Sequence changes in a nanobody designed against a phosphopantetheine-containing protein

The target was a phosphopantetheine-containing protein from Actinomycetes.

Target sequence: MAVYEGAVAQVWADVIGVDVSEVDTVTSFFDVGGNSFLLIKLVDELNSVLGIETDIVALLEYSTIEEFVAHCNSRLDRAESEPA

Starting nanobody, numbered sequentially along the chain: QVQLQESGGGLVQAGGSLRLSCAASGTILSRNIAGWYRQAPGKEREFVATINVEGDTVYADSVKGRFTISRDNAKNTVYLQMNSLKPEDTAVYYCAVILFGSASGRDWRVYWGQGTQVTVSS

Folding the sequences together gives this model.
């Protein structure tokens, strides 16, 4: 299932406690008000709400919504084309 | 400098158990986020489990209920208890430690161990 920027932005907004209009998809989680203490909650919410399997290292490496979504969808495309 | 040494891997029959250890030097694990990842040949690195400073945990769906991450502060060591092992758990398992320079999260580094092989035979 594809991951969409709008859905990710809503999760970030809910975790940080801001309105989704404040979440810029090219600004890092840490610059829109996130911090290291919120990372476990963010992982939990992304995985449960979006049905994906992300982790703290991925969130750090792909720290904007744009980067994160591209990473998630690239991984989904590879898994579908190369089944175990 | 931070160094991580994994141990406890090996060959085990399906349904069996293993406990992986990751001993750290150059940092205090109780002040860091730690985790376990795995990589099977020809596959991307896969998240397994994470434990934060407060002791909160997150697990990959594929290991929930079977694997437990924990930490022993006196030994500066993080563990992965793996029960009910399946052939699909076969991989090299890597310990990761995430250090933050500040609570803002902008100054981070990830340190990786060298990996320990886990092979689960059917």
């Amino acid at each position: 299932m594809a991951v969409y920027e709008g859905a990710v932005a809503q999760v970030w907004a809910d975790v940080i406690g801001v309105d989704v209009s404040e979440v810029d998809t090219v600004t890092s989680f840490f610059d829109v008000g996130g911090n290291s203490f919120l990372l476990i909650k963010l992982v939990d919410e992304l995985n449960s709400v979006l049905g994906i399997e992300t982790d703290i290292v991925a969130l750090l490496e792909y720290s904007t919504i744009e980067e994160f979504v591209a990473h998630c969808n690239s991984r989904l495309d590879r898994a579908e084309s190369e089944p175990a | 400098q931070v160094q991580l040494q994994e141990s406890g891997g090996g060959l085990v029959q399906a349904g069996g158990s293993l406990r992986l250890s990751c001993a750290a030097s150059g940092t205090i694990l109780s002040r860091n986020i730690a985790g376990w990842y795995r990589q099977a040949p020809g596959k991307e690195r896969e998240f397994v489990a994470t434990i934060n400073v407060e002791g909160d945990t997150v697990y990959a769906d594929s290991v929930k209920g079977r694997f437990t991450i924990s930490r022993d502060n006196a030994k500066n060591t993080v563990y992965l208890q793996m029960n009910s092992l399946k052939p699909e758990d076969t991989a090299v398992y890597y310990c990761a430690v995430i250090l933050f320079g500040s609570a803002s999260g902008r100054d981070w580094r990830v340190y990786w161990g060298q990996g320990t092989q886990v092979t689960v035979s059917s």

All structures and outcomes described here were predicted computationally, and none was checked by experiment.

The first variant made the change G101S in CDR3, where the glycine had no consistent contact with the target. It was predicted to be harmless. The serine found no partner either, which probably explains the lack of effect, and the starting design remained the parent, the best design so far and the basis for comparison.

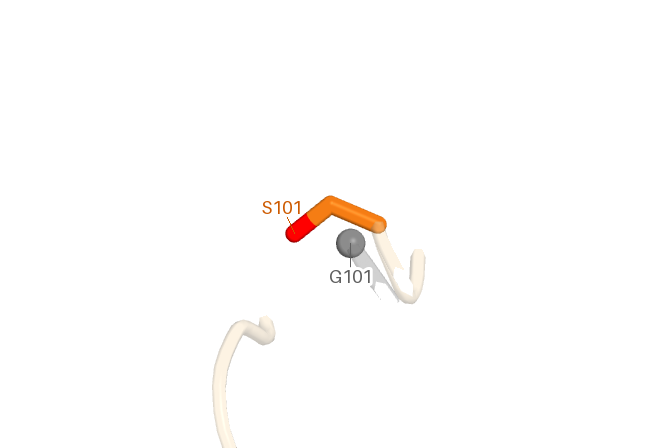
Close-up of G101S, with the old residue gray and the new one orange; target residues, otherwise blue, are too distant to be drawn. Only one of the repeated predictions is pictured each time, with dashes for its possible hydrogen bonds; the description keeps to bonds found in a majority of the models.

N52V in CDR2 was combined with I98Y and F100S in CDR3. N52 had rested on target I40, I98 on target I56, V57 and L60, and F100 on target S36, L39 and L60. This variant was a far poorer predicted binder and was dropped. It could not be placed reliably on the target. Disruption of a largely hydrophobic contact surface is a plausible cause, although no single change could be blamed.

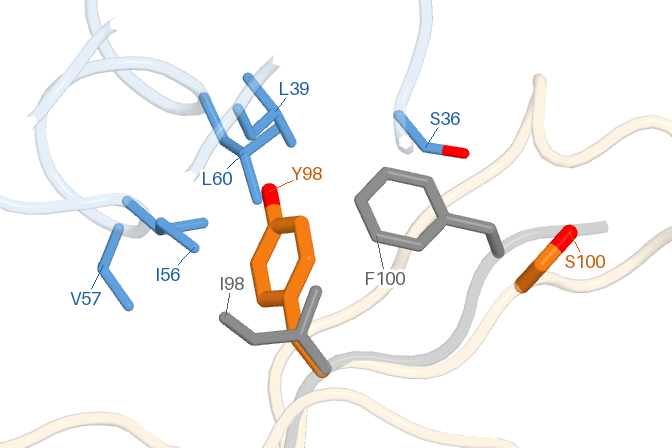
I98Y and F100S, overlaid on the parent's pose, with target S36, L39, I56, V57 and L60.

S102G removed a CDR3 side chain that only grazed target S36. Predicted binding was essentially unchanged, and the parent was kept. The glycine made no lasting contact, suggesting that the serine had contributed little.

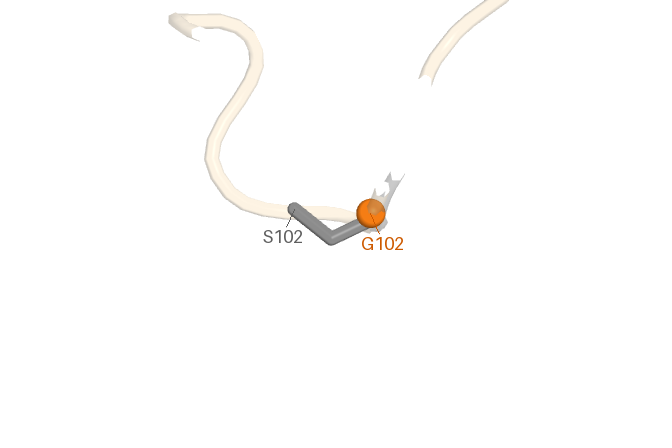
S102G, with no target residue near enough to draw.

In CDR2, D56G replaced an aspartate at the edge of target I40. The change was predicted to be harmful and was not kept. G56 had no regular contact, and binder I33 gained target I40 while binder F100 lost target L39. Glycine may have loosened the loop and shifted the fit, since the aspartate's own contact seemed too slight to account for the result.

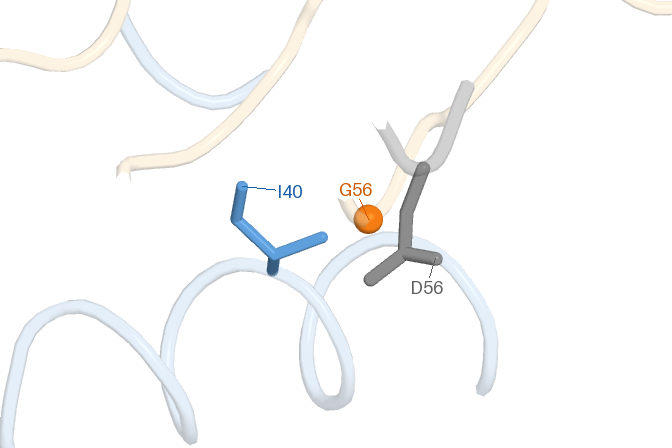
D56G beside target I40.

The next variant joined I33V in CDR1 to F100Y and A103I in CDR3. I33 had lain against target I56, and F100 against target S36, L39 and L60. A103 had touched target F37 and formed hydrogen bonds to target S36 through its backbone. The set was predicted to be very harmful and was discarded. No dependable binding pose emerged. An added hydroxyl at 100 or a bulky, branched residue at 103 could have fitted poorly around target S36, but the effects were not separated.

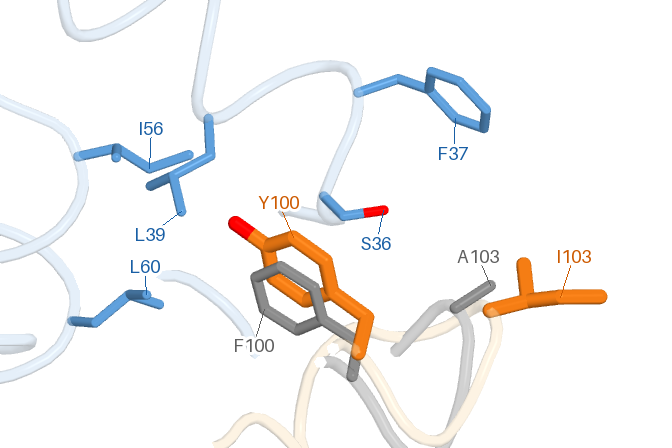
F100Y and A103I with target S36, F37, L39, I56 and L60.

I33V was also tried with V58P in CDR2 and G105M in CDR3. In the parent, I33 met target I56, V58 sat on target I40 and V43, and G105 brushed target F30 and S36. The result was a poorer predicted binder, so the parent stood. The variant's position on the target was uncertain, leaving no contacts to interpret. Proline restricts the backbone and methionine needs much more room than glycine, and either might have interfered.

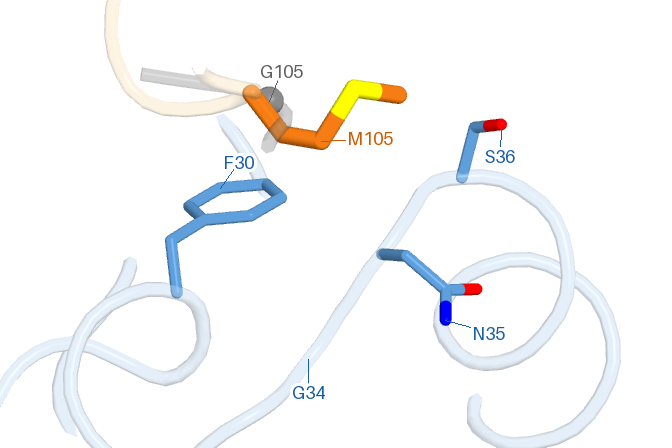
G105M with target F30, G34, N35 and S36.

T50A shortened a CDR2 residue that pressed against target I40. This variant was a better predicted binder and became the parent. A50 touched target I40 only lightly, and binder I33 gained a contact with target L39. Removing the branched, partly polar threonine may have let the neighbouring binder surface settle more comfortably against this hydrophobic part of the target.

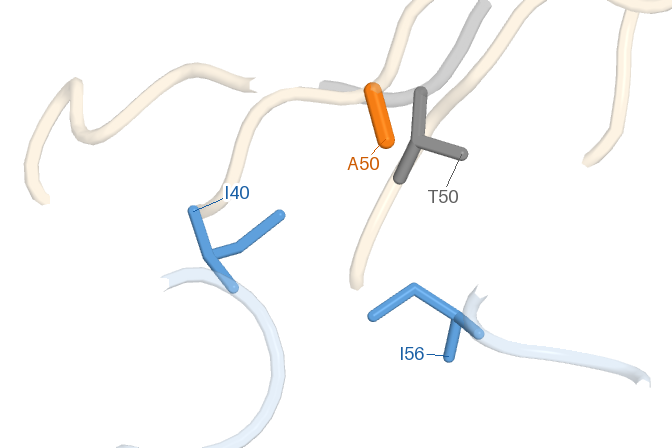
T50A with target I40 and I56.

On that background, I51L in CDR2 was combined with A103S and G105R in CDR3. I51 had skimmed target I40, A103 had shared a backbone hydrogen bond with target S36, and G105 had lain just within reach of target F30, S36 and L60. Together the changes were predicted to be harmful, and none was retained. L51 stayed marginal, and R105 lay on target F30 and formed a salt bridge with target D31, but S103 lost steady contact. The new interactions may not have made up for displacing the loop from target S36.

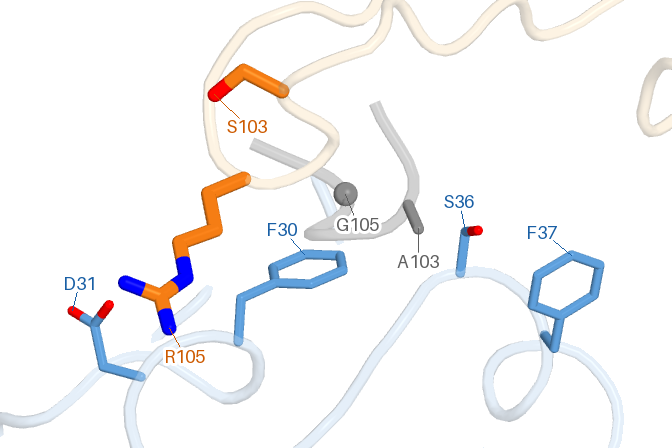
G105R and A103S with target F30, D31, S36 and F37.

R31L, T57V and W108I altered CDR1, CDR2 and CDR3, respectively. R31 had made glancing contact with target S36 and F37, and T57 with target I40, whereas W108 had rested on target L60 and E61. The variant was a poorer predicted binder and was set aside. Binder L31 had no consistent partner, binder V57 remained peripheral, and I108 contacted target F30 and L60. Binder F100 also lost target L60, and binder V110 lost target V57. The large tryptophan may have supported the surrounding CDR3 packing, though it was never changed alone.

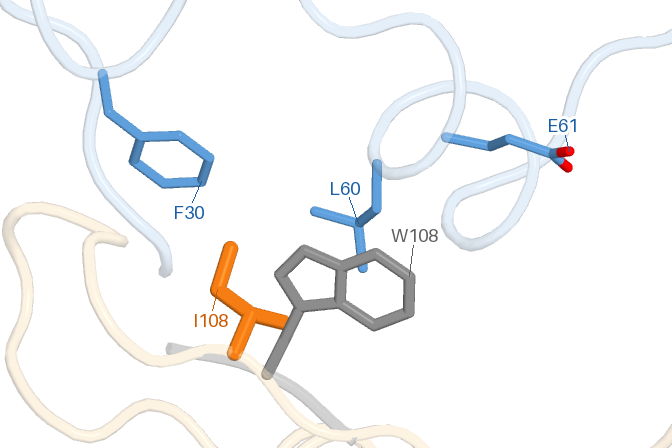
W108I with target F30, L60 and E61.

F100I exchanged the CDR3 aromatic ring lying on target S36, L39 and L60 for a smaller aliphatic group. The change was predicted to be harmless, and the parent was unchanged. I100 kept target S36 and L60 but not L39, while binder I33 lost target L39 and binder I98 lost target L60. A smaller hydrophobic residue was apparently sufficient here.

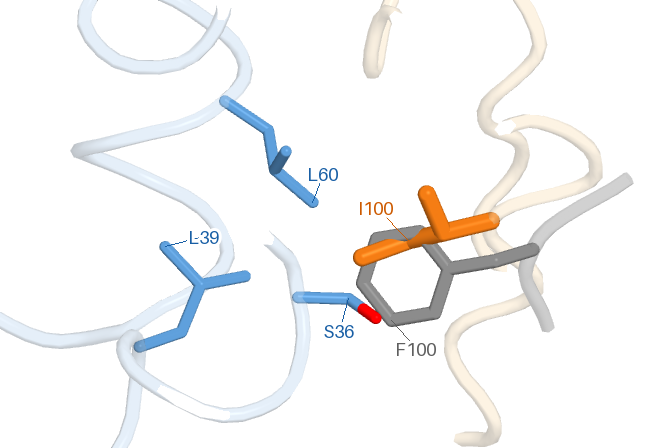
F100I with target S36, L39 and L60.

S104D placed a negative charge in CDR3, where the serine had lightly touched target F30, G34 and N35. The variant was neither a better nor a poorer predicted binder and was not adopted. D104 merely grazed target F30 and G34, consistent with a rim position where a charge could stay solvated.

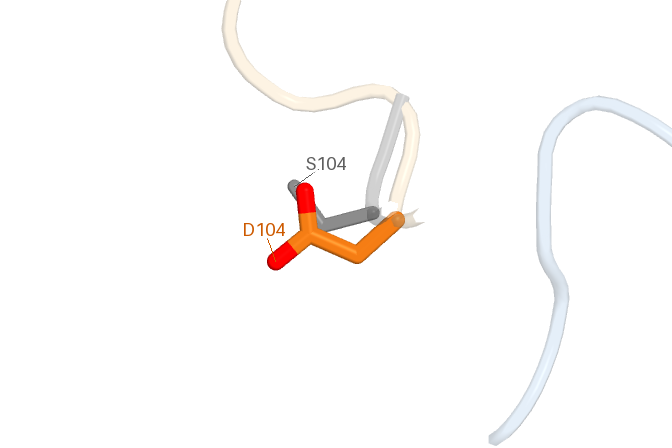
S104D, with no target residue within drawing range.

R31M in CDR1 came with F100W and S104A in CDR3. R31 had bordered target S36 and F37, F100 had covered target S36, L39 and L60, and S104 had skirted target F30, G34 and N35. The combination was predicted to be harmless, leaving the parent in place. M31 and binder A103 now lay against target F37, W100 added target F30 to the phenylalanine's contacts, and A104 remained marginal. Binder V110, however, lost target V57. Gains and losses may have cancelled, and position 100 evidently had room for a larger ring.

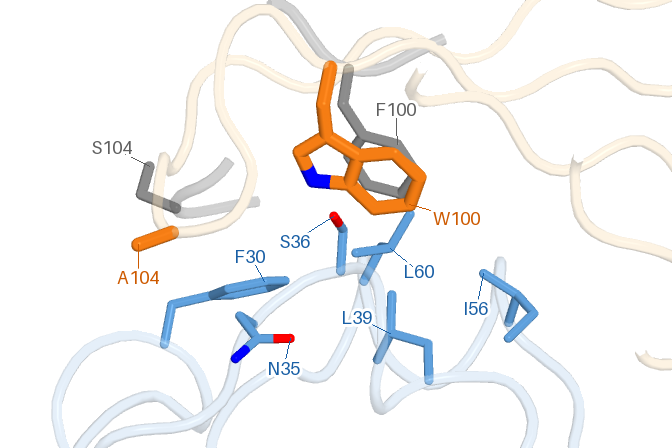
F100W and S104A with target F30, N35, S36, L39, I56 and L60.

V58G in CDR2 was then combined with F100I and S104D. V58 had leaned on target I40, V43 and D44, and F100 on target S36, L39 and L60, while S104 had brushed target F30, G34 and N35. This gave a better predicted binder, and all three changes passed into the new parent. G58 only skimmed target I40 and D44, I100 contacted target S36 and L60, and D104 lay at the fringe of target S28, F30 and D31. Binder E44, in the framework, gained a salt bridge to target R75, and binder E54 reached target F37. As with F100I alone, binder I33 lost target L39 and binder I98 lost target L60. Because F100I and S104D had each been neutral, V58G was the likely source of the gain, alone or in concert with them. Removing the valine may have allowed the nanobody to sit at a more favorable angle.

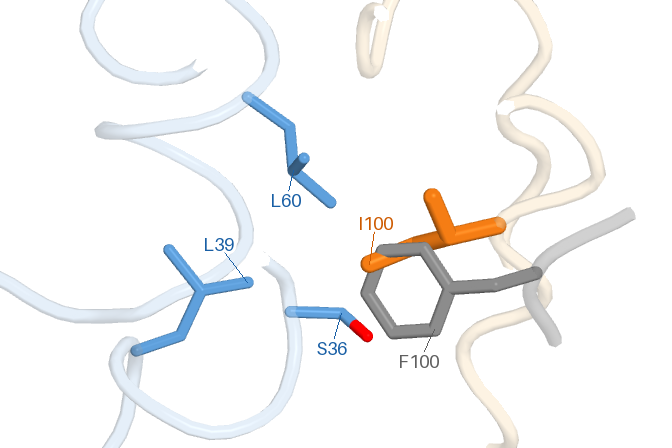
F100I in the combined variant, with target S36, L39 and L60.

A50D in CDR2 was accompanied by D104Y and R106P in CDR3. In this parent, A50 sat against target I40, D104 bordered target S28, F30 and D31, and R106 formed a salt bridge with target D31. The changes were predicted to be very harmful and were abandoned. No reliable complex was obtained. Burying a carboxylate against isoleucine would probably be costly, and proline would both remove the salt bridge and constrain the loop, so several causes were possible.

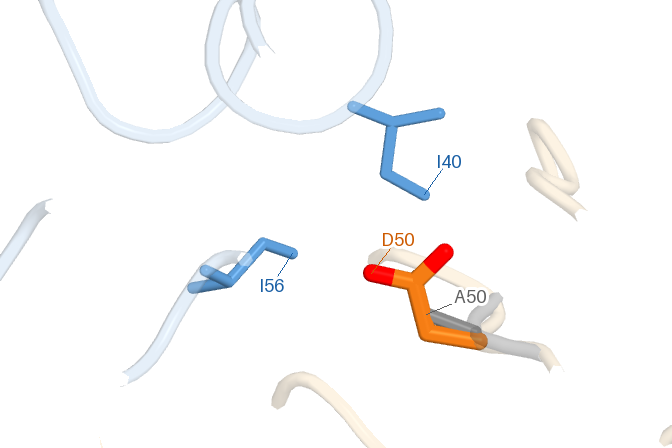
A50D, overlaid on the parent's pose, with target I40 and I56.

T57I and Y59W in CDR2 and G105F in CDR3 enlarged residues at the margin of the interface. T57 had just reached target I40 and D44, Y59 target D44, and G105 target F30 and L60. A far poorer predicted binder resulted, and the parent was retained. I57 and W59 still made only faint contacts, while F105 rested on target F30 and binder F47 gained target V43. These contacts did not explain the large decline. One possibility is that CDR3 needed the backbone freedom of glycine at 105.

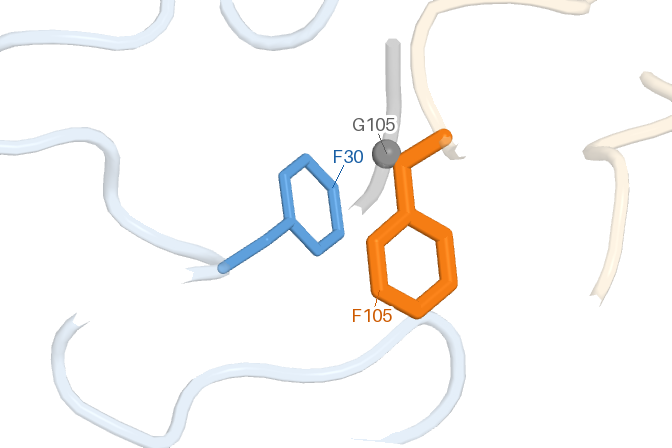
G105F beside target F30.

L29I altered a CDR1 residue that had no regular contact with the target. It was predicted to be harmless and was not carried forward. The isoleucine likewise stayed off the interface, where such a conservative exchange would be expected to matter little.

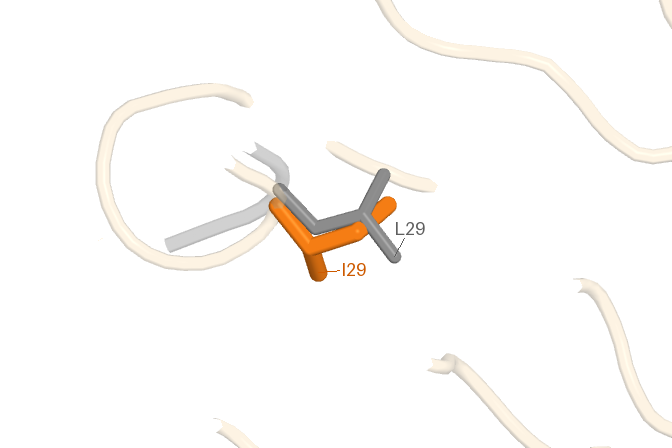
L29I, with no target residue close enough to show.

V53P and E54V in CDR2 were introduced with L99V in CDR3. V53 had grazed target F37, E54 had lain against the same ring, and L99 had no stable partner. The set was predicted to be helpful, and this variant became the parent. Both P53 and V54 rested on target F37, while V99 remained out of contact. A nonpolar proline and valine probably suited the aromatic ring better than a pair containing glutamate, although their separate contributions were unresolved.

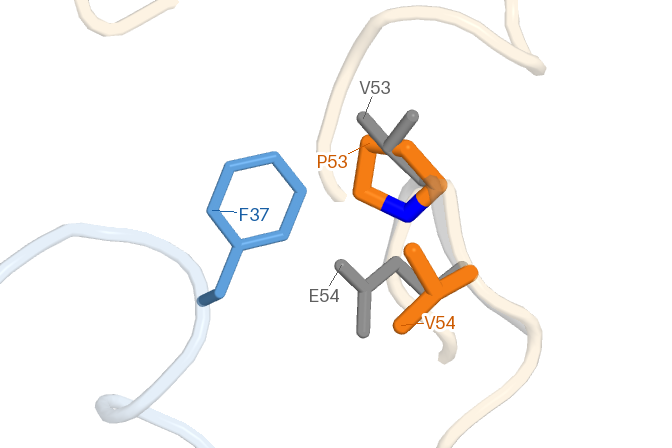
E54V and V53P beside target F37.

A50T and V54E restored starting residues in CDR2, alongside A103P in CDR3. A50 had contacted target I40 and V54 target F37, while A103 by now only brushed target F30. This variant was a poorer predicted binder and was rejected. Each new residue kept its predecessor's partner, and binder Y37 gained target V57. However, binder N52 lost a hydrogen bond to the backbone of target F37, binder P53 came away from that residue, and binder K64 lost a salt bridge to target D44. The result fitted a preference for alanine at 50 and a nonpolar residue at 54, though P103 may have contributed.

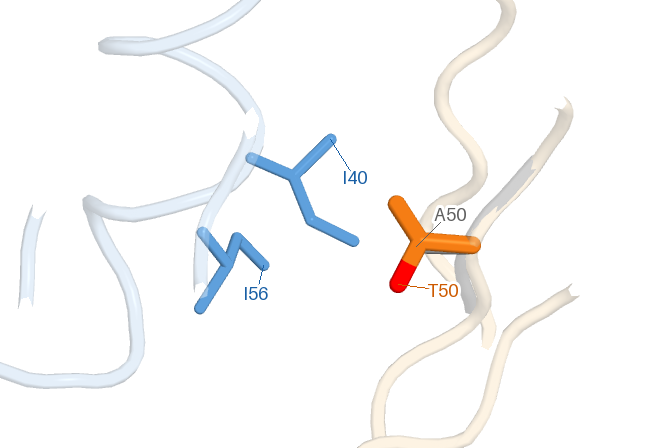
A50T with target I40 and I56.

V99Q put a polar side chain at a CDR3 position with no consistent target contact. The change was predicted to be harmless, and the parent was kept. Q99 did not engage the target either, which probably accounted for the tolerance.

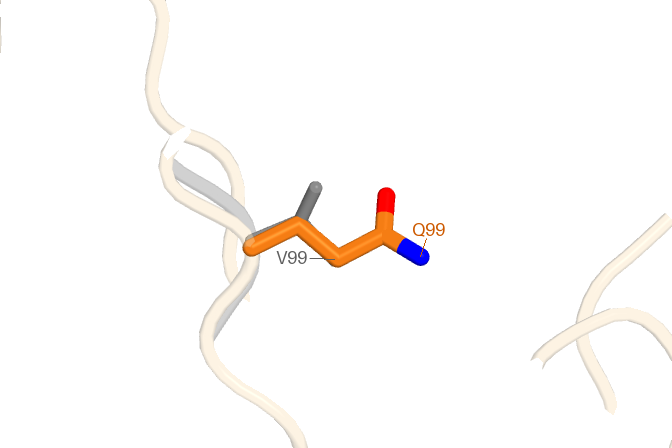
V99Q, with no target residue near enough to appear.

The best design overall carried T50A, V53P, E54V, V58G, L99V, F100I and S104D. It was a far better predicted binder than the starting nanobody, and its interface was modelled with confidence.

Final sequence: QVQLQESGGGLVQAGGSLRLSCAASGTILSRNIAGWYRQAPGKEREFVAAINPVGDTGYADSVKGRFTISRDNAKNTVYLQMNSLKPEDTAVYYCAVIVIGSADGRDWRVYWGQGTQVTVSS

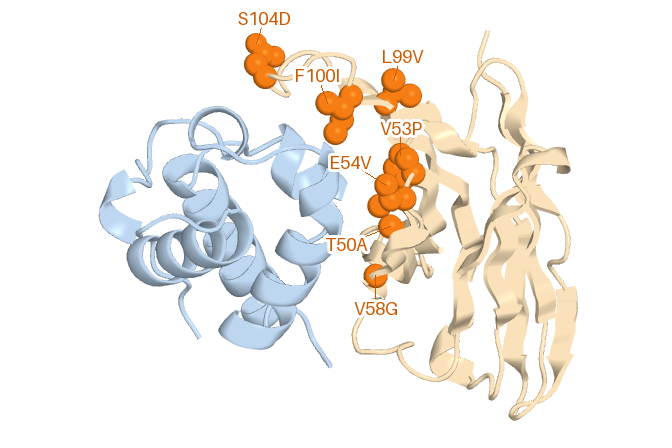
The whole final complex, with the target pale blue, the binder pale orange and the side chains that differ from the start as orange spheres.

Taken together, the predictions favored a mainly hydrophobic binder surface fitted to the target's helices. Binder I33, I98, I100, W108 and V110 covered the patch formed by target I56, V57 and L60. Position 100 accepted phenylalanine, isoleucine or tryptophan, whereas serine and tyrosine appeared only in much poorer combinations. Facing target I40, the favored CDR2 residues were small, with alanine at 50 and, less directly supported, glycine at 58. Target F37 was best served by nonpolar P53 and V54 against it and a hydrogen bond from N52 to its backbone. Polar contacts surrounded this core: binder Y37 hydrogen bonded to target D55, which also touched binder F47, and salt bridges joined binder E44 to target R75 and R78, binder K64 to target D44, and binder R106 to target D31.

The predictions argued against threonine at binder position 50 and glycine at 56. With less certainty, because the changes came in groups, they also disfavored a charge at 50, proline at 58 or 106, tyrosine at 98, smaller residues at 33 or 108, and replacement of A103 or G105. Binder positions 29, 99, 101 and 102 were indifferent to the single changes tried, as was 104 to aspartate. Added bulk at the rim often created contacts without improving predicted binding, and the favored designs instead kept CDR3 hydrophobic where it met the target and trimmed CDR2 opposite target I40.